Optimising an antibody Fv against a putative restriction endonuclease from Enterobacteriaceae

Target, the putative restriction endonuclease (possibly one domain of it): MESNSAARLKAELIEHNVSGSFDAGNFALLTKKPRLIDTLANQLLETHFPASLQNNIADELGFDIQHTLSQRDPKFCQMVLRAYNYQCAICGFNMRHDNAPIALEAAHIRWKQHQGPCEVPNGLALCAIHHKAFDRGSIGLDENMRIVISEAVNGTSAVVQQLFWDYAEKVITLPQSKSNYPNEKFIEWHQTEVFKKA

Starting binder, an antibody Fv with heavy and light variable domains: VH: EVQLVESGGGLVQPGGSLRLSCAASGFTEDVVPMHWVRQAPGKGLEWVASINPHFGTTYYADSVKGRFTISADTSKNTAYLQMNSLRAEDTAVYYCARVDFWAPSGNAFAYWGQGTLVTVSS VL: DIQMTQSPSSLSASVGDRVTITCRASQSILNRLAWYQQKPGKAPKLLIYSASSLQSGVPSRFSGSRSGTDFTLTISSLQPEDFATYYCQQTYFTKGGQRTFGQGTKVEIK

Predicted structure:
């Protein structure tokens, strides 16, 4: 299970990554060109998953994906963070170094990859922990912008209590302007397609 | 004191139209979703339509889609239900309802109007 | 599309009785269920929200509980003013914004 070379690891992933069949020609091509697997995996990840999940999925599958620069929408990020006064909408995390925010991100409620617009009613300012949890469907919002926690989530440490259980059912920290509130249509999409009830 | 007051009910023949109003007063929130719920005589409660006045987002029960239109005038804190192509089965008391947005009861309908009777009869 | 199946449709009880009304959701709605009381000629009144939380001003003899997709309203000791029709409502935000009610349970004096 452990591999000491990238070529051997990639060949193992090719063989285990396929539940259907490859014809013999395609299989031989993929085993001879292990970087082709990384390219295909990267295209699949970029097409279907937000950037916040891509590295975790690649790590779980053992792919070596080279992302030197993720495409970002700097205007979307700036607008969302400004609207939420540079704090996590769930826990209020606002740590700064020389007035630069640390680990505070603009999340899409409806994923960009699934026609989510880059506009503030489709955005949340979230710390990195809550951003990952939101995109994974461990937490969500209801139509009144109250925090919903999946019944599949476990965790008993004081930190999990302070970051998640203590915020269950509470309204998020809302933007000052009501025109910047999360739109329930995007929340509906996230509740239907991302949030994991159990 | 918080109030929801419906008006505009009455007698109308099949195929006719009627417009209901729900005036809200005493609420501290400027813009909160408004809901219509109806109850036919001797029957249970049926959700009809909802509007978020801020975004103009609307939702309808399948039984009224294409015939009913919900709207709001935020300057008057009033929601409207335009009912077209009325049928006998639309005969009901029509209630407006809303959540208490900041309260723990958030998703439940904490506030109800008195209802207005709509009768669709030849 | 979430269906709410409420039972019984009616029941007869005496003052002081323990009364139990059940409501079943066709799929998981978490704790997103409300209970309402309605007296003839009156608007519904919210009793219970979030499956088990008591609305302000509602007597403590009312309680709600949940087991999976099964929800229960209990009146521990029925009072004369409790003879009414009771409705459950799913309040889980779904596609289409539906707010489905149960069929109702009429509680009558024996």
């Amino acid at each position: 299970m452990e591999s000491n070379s990238a070529a051997r690891l990639k060949a193992e992933l090719i063989e285990h990554n396929v539940s259907g069949s490859f014809d013999a020609g395609n299989f031989a091509l993929l085993t001879k060109k292990p970087r082709l697997i990384d390219t295909l995996a990267n295209q699949l990840l970029e097409t279907h998953f937000p950037a916040s999940l891509q590295n975790n999925i690649a790590d779980e599958l053992g792919f070596d994906i080279q992302h030197t620069l993720s495409q970002r929408d700097p205007k979307f990020c700036q607008m969302v963070l400004r609207a939420y006064n540079y704090q996590c909408a769930i826990c209020g995390f606002n740590m700064r170094h020389d007035n630069a925010p640390i680990a505070l991100e603009a999340a899409h409620i409806r994923w960009k990859q699934h026609q989510g617009p880059c506009e503030v009613p489709n955005g949340l300012a979230l710390c990195a922990i809550h951003h990952k949890a939101f995109d994974r469907g461990s937490i969500g919002l209801d139509e009144n912008m109250r925090i919903v926690i999946s019944e599949a989530v476990n965790g008993t440490s004081a930190v999990v209590q302070q970051l998640f259980w203590d915020y269950a059912e509470k309204v998020i920290t809302l933007p000052q302007s009501k025109s910047n509130y999360p739109n329930e249509k995007f929340i509906e999409w996230h509740q239907t397609e991302v949030f994991k009830k159990a | 004191e918080v109030q929801l007051v419906e008006s505009g009910g009455g007698l109308v023949q099949p195929g006719g139209s009627l417009r209901l109003s729900c005036a809200a007063s005493g609420f501290t929130e400027d813009v909160v979703p408004m809901h219509w719920v109806r109850q036919a005589p001797g029957k249970g409660l049926e959700w009809v339509a909802s509007i978020n006045p801020h975004f103009g987002t609307t939702y309808y029960a399948d039984s009224v889609k294409g015939r009913f239109t919900i709207s709001a005038d935020t300057s008057k804190n009033t929601a409207y239900l335009q009912m077209n192509s009325l049928r006998a089965e639309d005969t009901a008391v029509y209630y407006c309802a809303r959540v208490d947005f900041w309260a723990p009861s958030g998703n439940a309908f904490a506030y109800w109007g008195q209802g207005t009777l709509v009768t669709v009869s030849s | 599309d979430i269906q709410m199946t409420q039972s019984p449709s009616s029941l007869s009880a005496s003052v002081g009785d323990r009364v139990t009304i059940t409501c079943r959701a066709s799929q998981s709605i978490l704790n997103r269920l409300a209970w309402y009381q309605q007296k003839p000629g009156k608007a519904p009144k919210l009793l219970i929200y979030s499956a088990s939380s008591l609305q302000s001003g509602v007597p403590s003899r009312f309680s709600g509980s949940r087991s999976g997709t099964d929800f229960t309203l209990t009146i521990s000791s029925l009072q004369p003013e409790d003879f009414a029709t009771y409705y459950c409502q799913q309040t889980y935000f779904t596609k289409g914004g539906q707010r489905t009610f149960g069929q109702g349970t009429k509680v009558e004096i024996k």

Residues prefixed H: (heavy) or L: (light) belong to the binder, and those without a prefix belong to the target. Numbering is sequential along each chain. Both the complexes and the verdicts on binding were computed, not measured, so whether any of these designs really binds is unknown.

The site is a mixed surface. Lys178, Ser179, Glu184, Ile187, Glu188 and Gln191 lie in helices, and Asp142 and the run from Met145 to Ile149 in strands. Around them are loop residues, including Pro121, Glu143, Asn144, Glu151, Val171, Leu174, Pro182, Asn183, Phe195 and Lys197. It is rich in acidic side chains, with a few lysines and some greasy patches. In the starting model, the heavy chain covered Lys178, Glu184 and the Val171/Leu174 patch, while the light chain covered Glu143, Glu188, Glu151 and Lys197. Each round below was compared with the incumbent, the best design up to that point.

1. The first round combined H:p.Asn52Asp/H:p.Ala103Gly. H:Asn52, in CDR-H2, hydrogen-bonded to Glu184 and lay against it; H:Ala103, in CDR-H3, made a backbone hydrogen bond to Arg146. The pair scored far below the incumbent, which stayed in place. The model did not settle on a trustworthy pose, so there are no new contacts to read. A likely contributor is charge, since aspartate would put a second negative group beside Glu184, but the glycine edit cannot be separated from it.

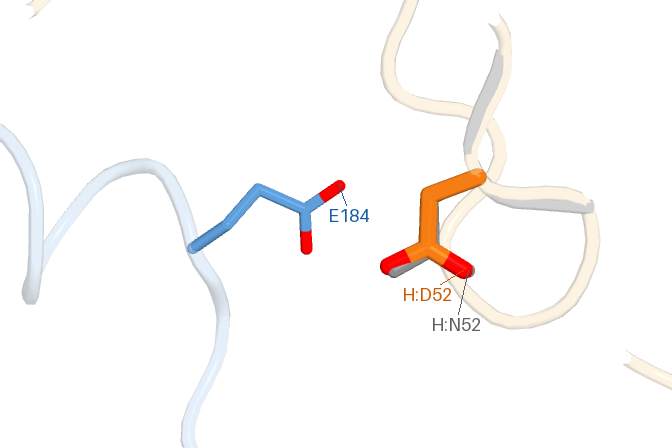
H:p.Asn52Asp laid onto the earlier design's pose, with the old side chain in gray, the new one in orange and target residue Glu184 in blue. The close-ups each come from a single predicted structure, whose polar contacts are dashed; some don't hold up in repeat predictions, and the text doesn't count them.

2. Next came H:p.Trp102Leu in CDR-H3. The tryptophan sat against Val171 and Leu174. Predicted binding was reduced, and the incumbent was kept. H:Leu102 still reached Val171 but no longer Leu174, and the H:Asp30 salt bridge with Lys178 was lost as well. The probable reason is size: leucine is greasy too, but offers less surface than tryptophan.

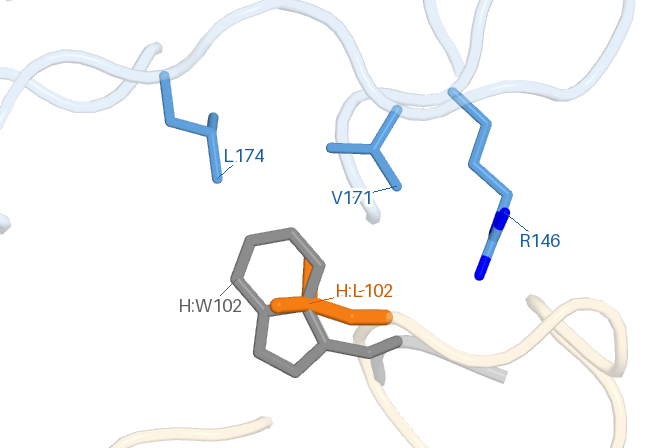
H:p.Trp102Leu, shown with target residues Arg146, Val171 and Leu174.

3. This round tried L:p.Leu30Glu in CDR-L1, where the leucine rested on Glu151, Phe195 and Lys197. By the model, the variant was less likely to bind, so the incumbent did not change. L:Glu30 touched only Glu151, and nearby light-chain hydrogen bonds to Lys197 disappeared. Placing one negative charge next to another, and giving up the greasy contact with Phe195, probably hurt.

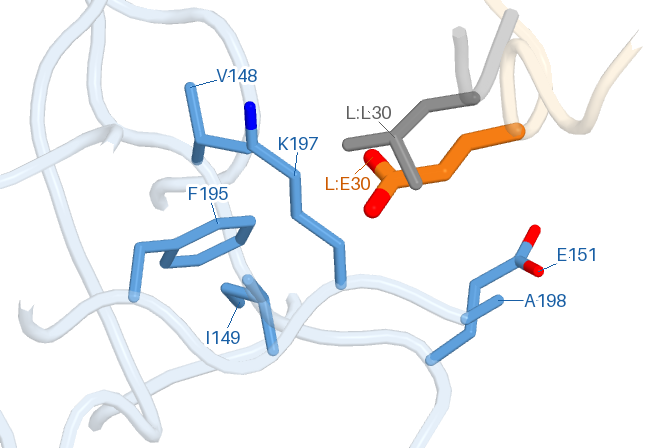
L:p.Leu30Glu, shown with target residues including Glu151, Phe195 and Lys197.

4. H:p.His54Tyr changed the tip of CDR-H2. The histidine side chain hydrogen-bonded to the backbone of Lys178 and also lay against Ser179. Predicted affinity increased, and the tyrosine variant became the incumbent. H:Tyr54 gave up that hydrogen bond but covered Lys178 and Tyr181. The larger aromatic ring may simply have offered more contact surface here, though new H:Ser105 and H:Asn107 contacts appeared too.

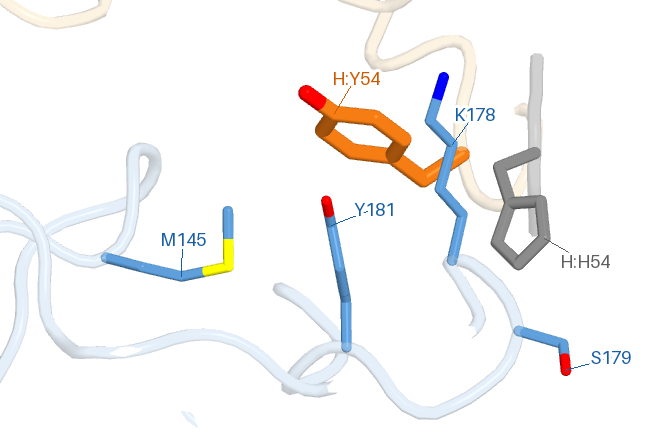
H:p.His54Tyr, shown with target residues Met145, Lys178, Ser179 and Tyr181.

5. Two tyrosines were brought in together: H:p.Phe55Tyr/H:p.Asp100Tyr. H:Phe55, in CDR-H2, nestled among Pro121, Tyr181, Pro182 and Asn183, while H:Asp100, in CDR-H3, made a backbone hydrogen bond to Arg146. The double variant was far less likely to bind, by the model, and the incumbent carried on. No reliable pose came out, so the contacts cannot say which edit did the damage, or why.

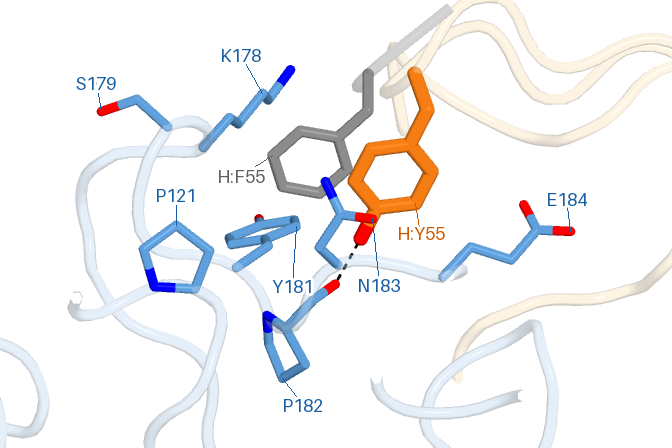
H:p.Phe55Tyr, shown with target residues including Pro121, Tyr181, Pro182 and Asn183.

6. The next pair was H:p.Val31Phe/L:p.Tyr92Leu. H:Val31, in CDR-H1, made only marginal contact with Lys178; L:Tyr92, in CDR-L3, lay on Gln191 and Lys197. Predicted binding was improved, and both edits were carried forward. H:Phe31 now covered Met145, Lys178 and Tyr181, whereas L:Leu92 kept only Lys197. The contacts suggest that the larger ring on the heavy chain helped, but the two edits were never tested apart.

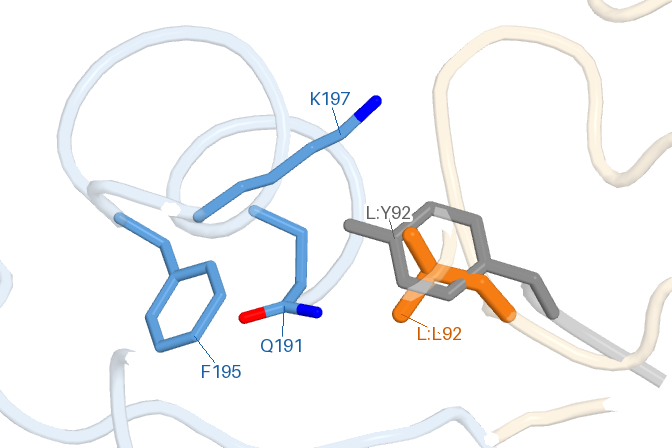
L:p.Tyr92Leu, shown with target residues Gln191, Phe195 and Lys197.

7. Position 30 of the light chain came up again, as L:p.Leu30Tyr. The leucine still bridged Glu151, Phe195 and Lys197. Predicted affinity decreased sharply, and the incumbent held. L:Tyr30 turned to Val148 and Glu151 and hydrogen-bonded to the backbone of Ile149, but it lost Phe195 and Lys197, just as the glutamate had. A bulkier, more polar side chain seems a poor substitute for leucine here, although the new contacts make the size of the drop hard to explain.

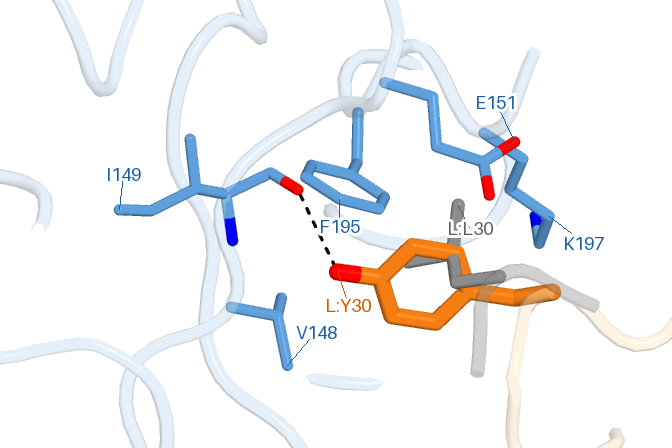
L:p.Leu30Tyr, shown with target residues including Val148, Glu151, Phe195 and Lys197.

8. H:p.Tyr54Phe removed just the hydroxyl from the tyrosine in CDR-H2, which lay over Lys178 and Ser179. Predicted binding was essentially unchanged, so the incumbent kept its tyrosine. H:Phe54 made the same two contacts. That suggests the ring, rather than the hydroxyl, was doing most of the work at this stage.

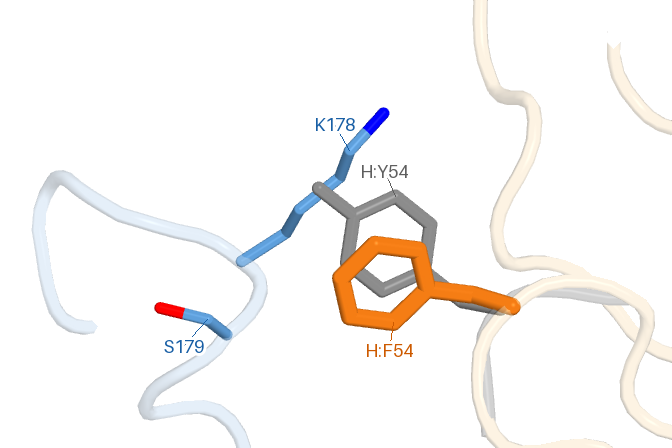
H:p.Tyr54Phe, shown with target residues Lys178 and Ser179.

9. L:p.Phe93Met addressed the centre of CDR-L3. The phenylalanine touched Asp142, Glu143, Ile187 and Glu188, and its backbone hydrogen-bonded to Gln191. The variant scored below the incumbent and was not adopted. L:Met93 kept Glu143, Ile187 and Glu188 but lost Asp142 and the backbone bond, and a neighbouring backbone bond from L:Lys95 to Thr192 went too. A flexible chain probably fills this spot less well than a flat, rigid ring.

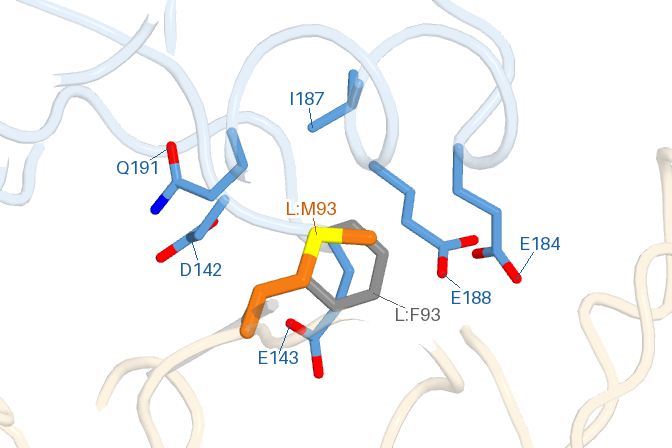
L:p.Phe93Met, shown with target residues including Asp142, Glu143, Ile187 and Glu188.

10. The same phenylalanine, with the same contacts, was then replaced in L:p.Phe93Leu. This time predicted affinity fell by a large margin, leaving the incumbent in place. L:Leu93 still touched Glu143, Ile187 and Glu188, and gained side-by-side contact with Gln191, but again Asp142 and the backbone hydrogen bond to Gln191 were missing. Leucine's smaller, non-aromatic side chain is a plausible cause; the surviving contacts do not show why it fared so much worse than methionine.

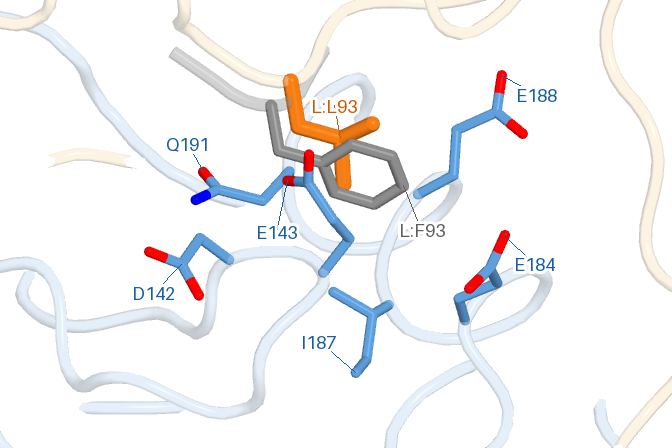
L:p.Phe93Leu, shown with target residues including Glu143, Ile187, Glu188 and Gln191.

11. H:p.Phe55Trp/L:p.Thr94Phe enlarged one residue on each chain. H:Phe55 touched Pro121, Tyr181 and Asn183; L:Thr94, in CDR-L3, only grazed Glu188 and Thr192. The pair scored above the incumbent and replaced it. H:Trp55 kept Pro121 and Asn183, and its side chain hydrogen-bonded to the backbone of Pro182. L:Phe94 remained peripheral. Tryptophan can pair a broad greasy surface with a polar NH, which may suit this loop, but the pairing leaves the credit shared.

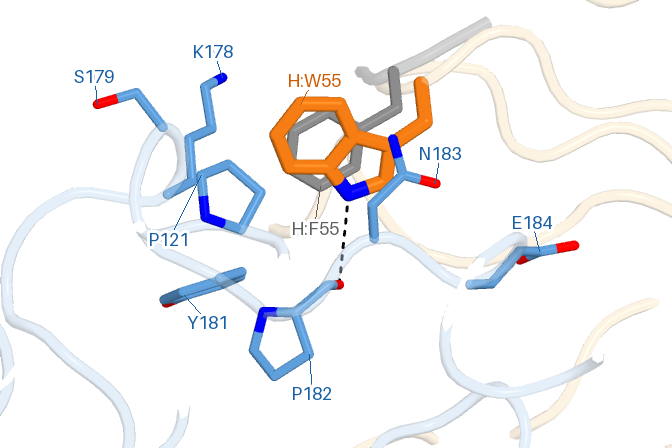
H:p.Phe55Trp, shown with target residues including Pro121, Tyr181, Pro182 and Asn183.

12. CDR-H3 received H:p.Trp102Met/H:p.Gly106Asn. H:Trp102 lay on Val171, and H:Gly106 made a backbone hydrogen bond to Asn144. By the model, this version was far less likely to bind, and the incumbent remained. H:Asn106 kept its backbone bond and added contacts with Arg146, yet H:Met102 lost Val171 and only skimmed Arg146. Losing the broad tryptophan surface is the likelier problem, in line with the leucine result, but the asparagine's part is unresolved.

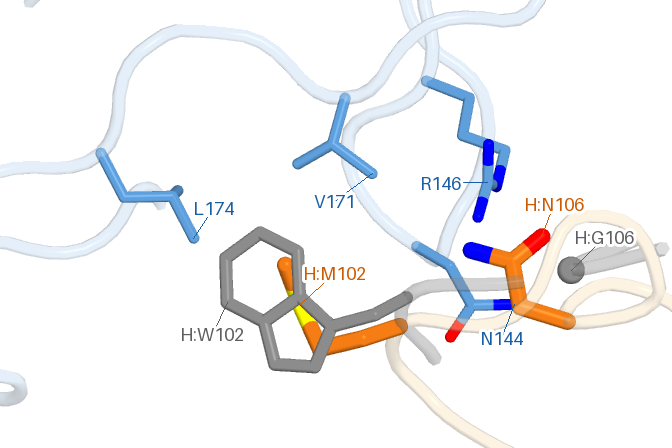
H:p.Trp102Met and H:p.Gly106Asn, shown with target residues Asn144, Arg146, Val171 and Leu174.

13. H:p.Phe101Glu/H:p.Asn107Gln also fell in CDR-H3. H:Phe101 was in contact with Asn144, Met145, Val171 and Leu174, with a backbone hydrogen bond to Arg146; H:Asn107 had only light contact with Asp142, Arg146 and Glu169. Predicted binding was greatly reduced, so neither edit was kept. The model gave no dependable pose. Putting a charged glutamate among greasy side chains is the probable fault, though the glutamine was not tested alone.

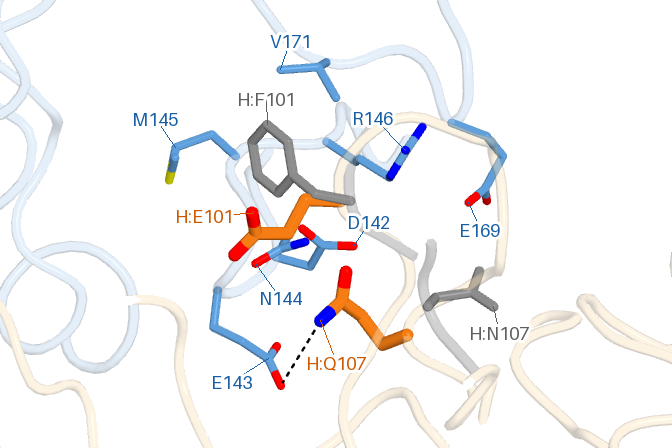
H:p.Phe101Glu and H:p.Asn107Gln, shown with target residues including Asn144, Met145, Val171 and Leu174.

14. Two histidines went into CDR-H2 as H:p.Tyr54His/H:p.Trp55His. H:Tyr54 lay on Lys178 and Ser179 and now hydrogen-bonded to the backbone of Ser179; H:Trp55 held Pro121, Asn183 and the backbone of Pro182. The double variant scored far below the incumbent, which survived. H:His54 moved to Tyr181, while H:His55 touched Pro121, Ser179 and Asn183 and bonded to the backbone of Tyr181. Smaller, more polar rings probably gave less greasy cover, and contacts from H:Phe31 and H:Phe101 were lost as well.

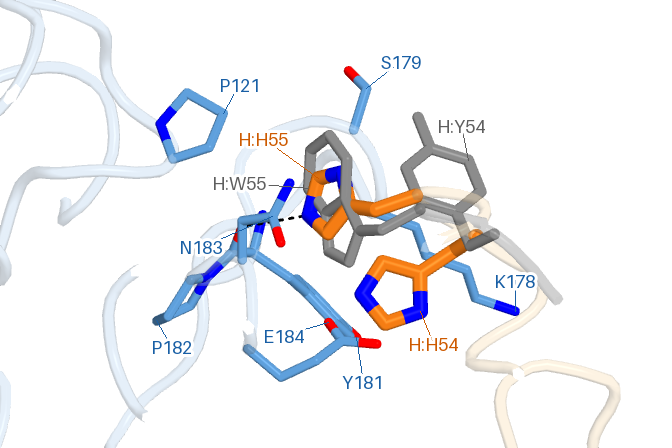
H:p.Tyr54His and H:p.Trp55His, shown with target residues including Pro121, Lys178, Ser179 and Asn183.

15. L:p.Phe93Tyr kept the ring in CDR-L3 and added a hydroxyl. The phenylalanine was still touching Asp142, Glu143, Ile187 and Glu188, with its backbone bonded to Gln191. Predicted affinity decreased greatly, and the incumbent stood. L:Tyr93 made only faint contact with Glu143 and Gln191. An aromatic ring alone was evidently not enough, and the added polar group may be poorly accommodated.

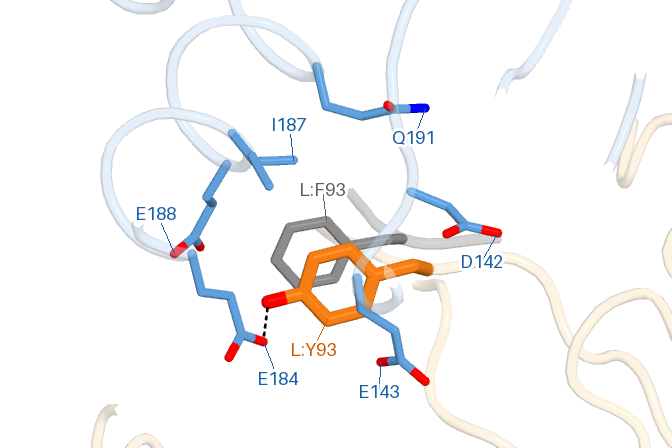
L:p.Phe93Tyr, shown with target residues including Asp142, Glu143, Ile187 and Glu188.

The best design overall was therefore the one from round 11. It carries H:p.Val31Phe/H:p.His54Tyr/H:p.Phe55Trp/L:p.Tyr92Leu/L:p.Thr94Phe, and its predicted binding is far better than the starting design's.

Final binder: VH: EVQLVESGGGLVQPGGSLRLSCAASGFTEDFVPMHWVRQAPGKGLEWVASINPYWGTTYYADSVKGRFTISADTSKNTAYLQMNSLRAEDTAVYYCARVDFWAPSGNAFAYWGQGTLVTVSS VL: DIQMTQSPSSLSASVGDRVTITCRASQSILNRLAWYQQKPGKAPKLLIYSASSLQSGVPSRFSGSRSGTDFTLTISSLQPEDFATYYCQQTLFFKGGQRTFGQGTKVEIK

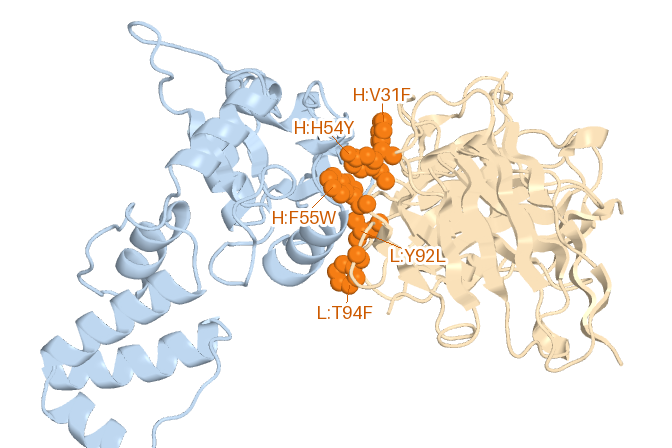
The whole final complex, with the target in pale blue, the binder in pale orange and the side chains that differ from the start as orange spheres.

What does this target want from a binder? The predictions favor broad aromatic side chains on the heavy chain. At H:54, tyrosine beat histidine and phenylalanine matched it, so a ring over Lys178 and Ser179 seems to matter more than a hydroxyl. At H:55, tryptophan by Pro121 and Asn183 looks best, but every edit there came with a partner. Phenylalanine at H:31 is promising with the same caveat. Keep H:Trp102 against Val171, since leucine did worse alone and methionine did much worse in a pair. Keep H:Phe101 in its greasy pocket too, more tentatively.

On the light chain, L:Phe93 is the clearest lesson: methionine, leucine and tyrosine all lowered predicted affinity. L:30 favors leucine, which reaches Phe195 and Lys197; glutamate and tyrosine both lost those contacts. The gains with L:Leu92 and L:Phe94 came in pairs, so their own value is open.

Charge should complement the surface. H:Asp30 faces Lys178, while L:Arg32, L:Arg66 and L:Arg99 face Asp142, Glu151 and Glu143. None of these was varied, so keeping them rests on their modelled salt bridges alone. Avoid adding acids beside Glu151 or, more tentatively, Glu184, and avoid charge in the greasy patch around Met145, Val171 and Leu174.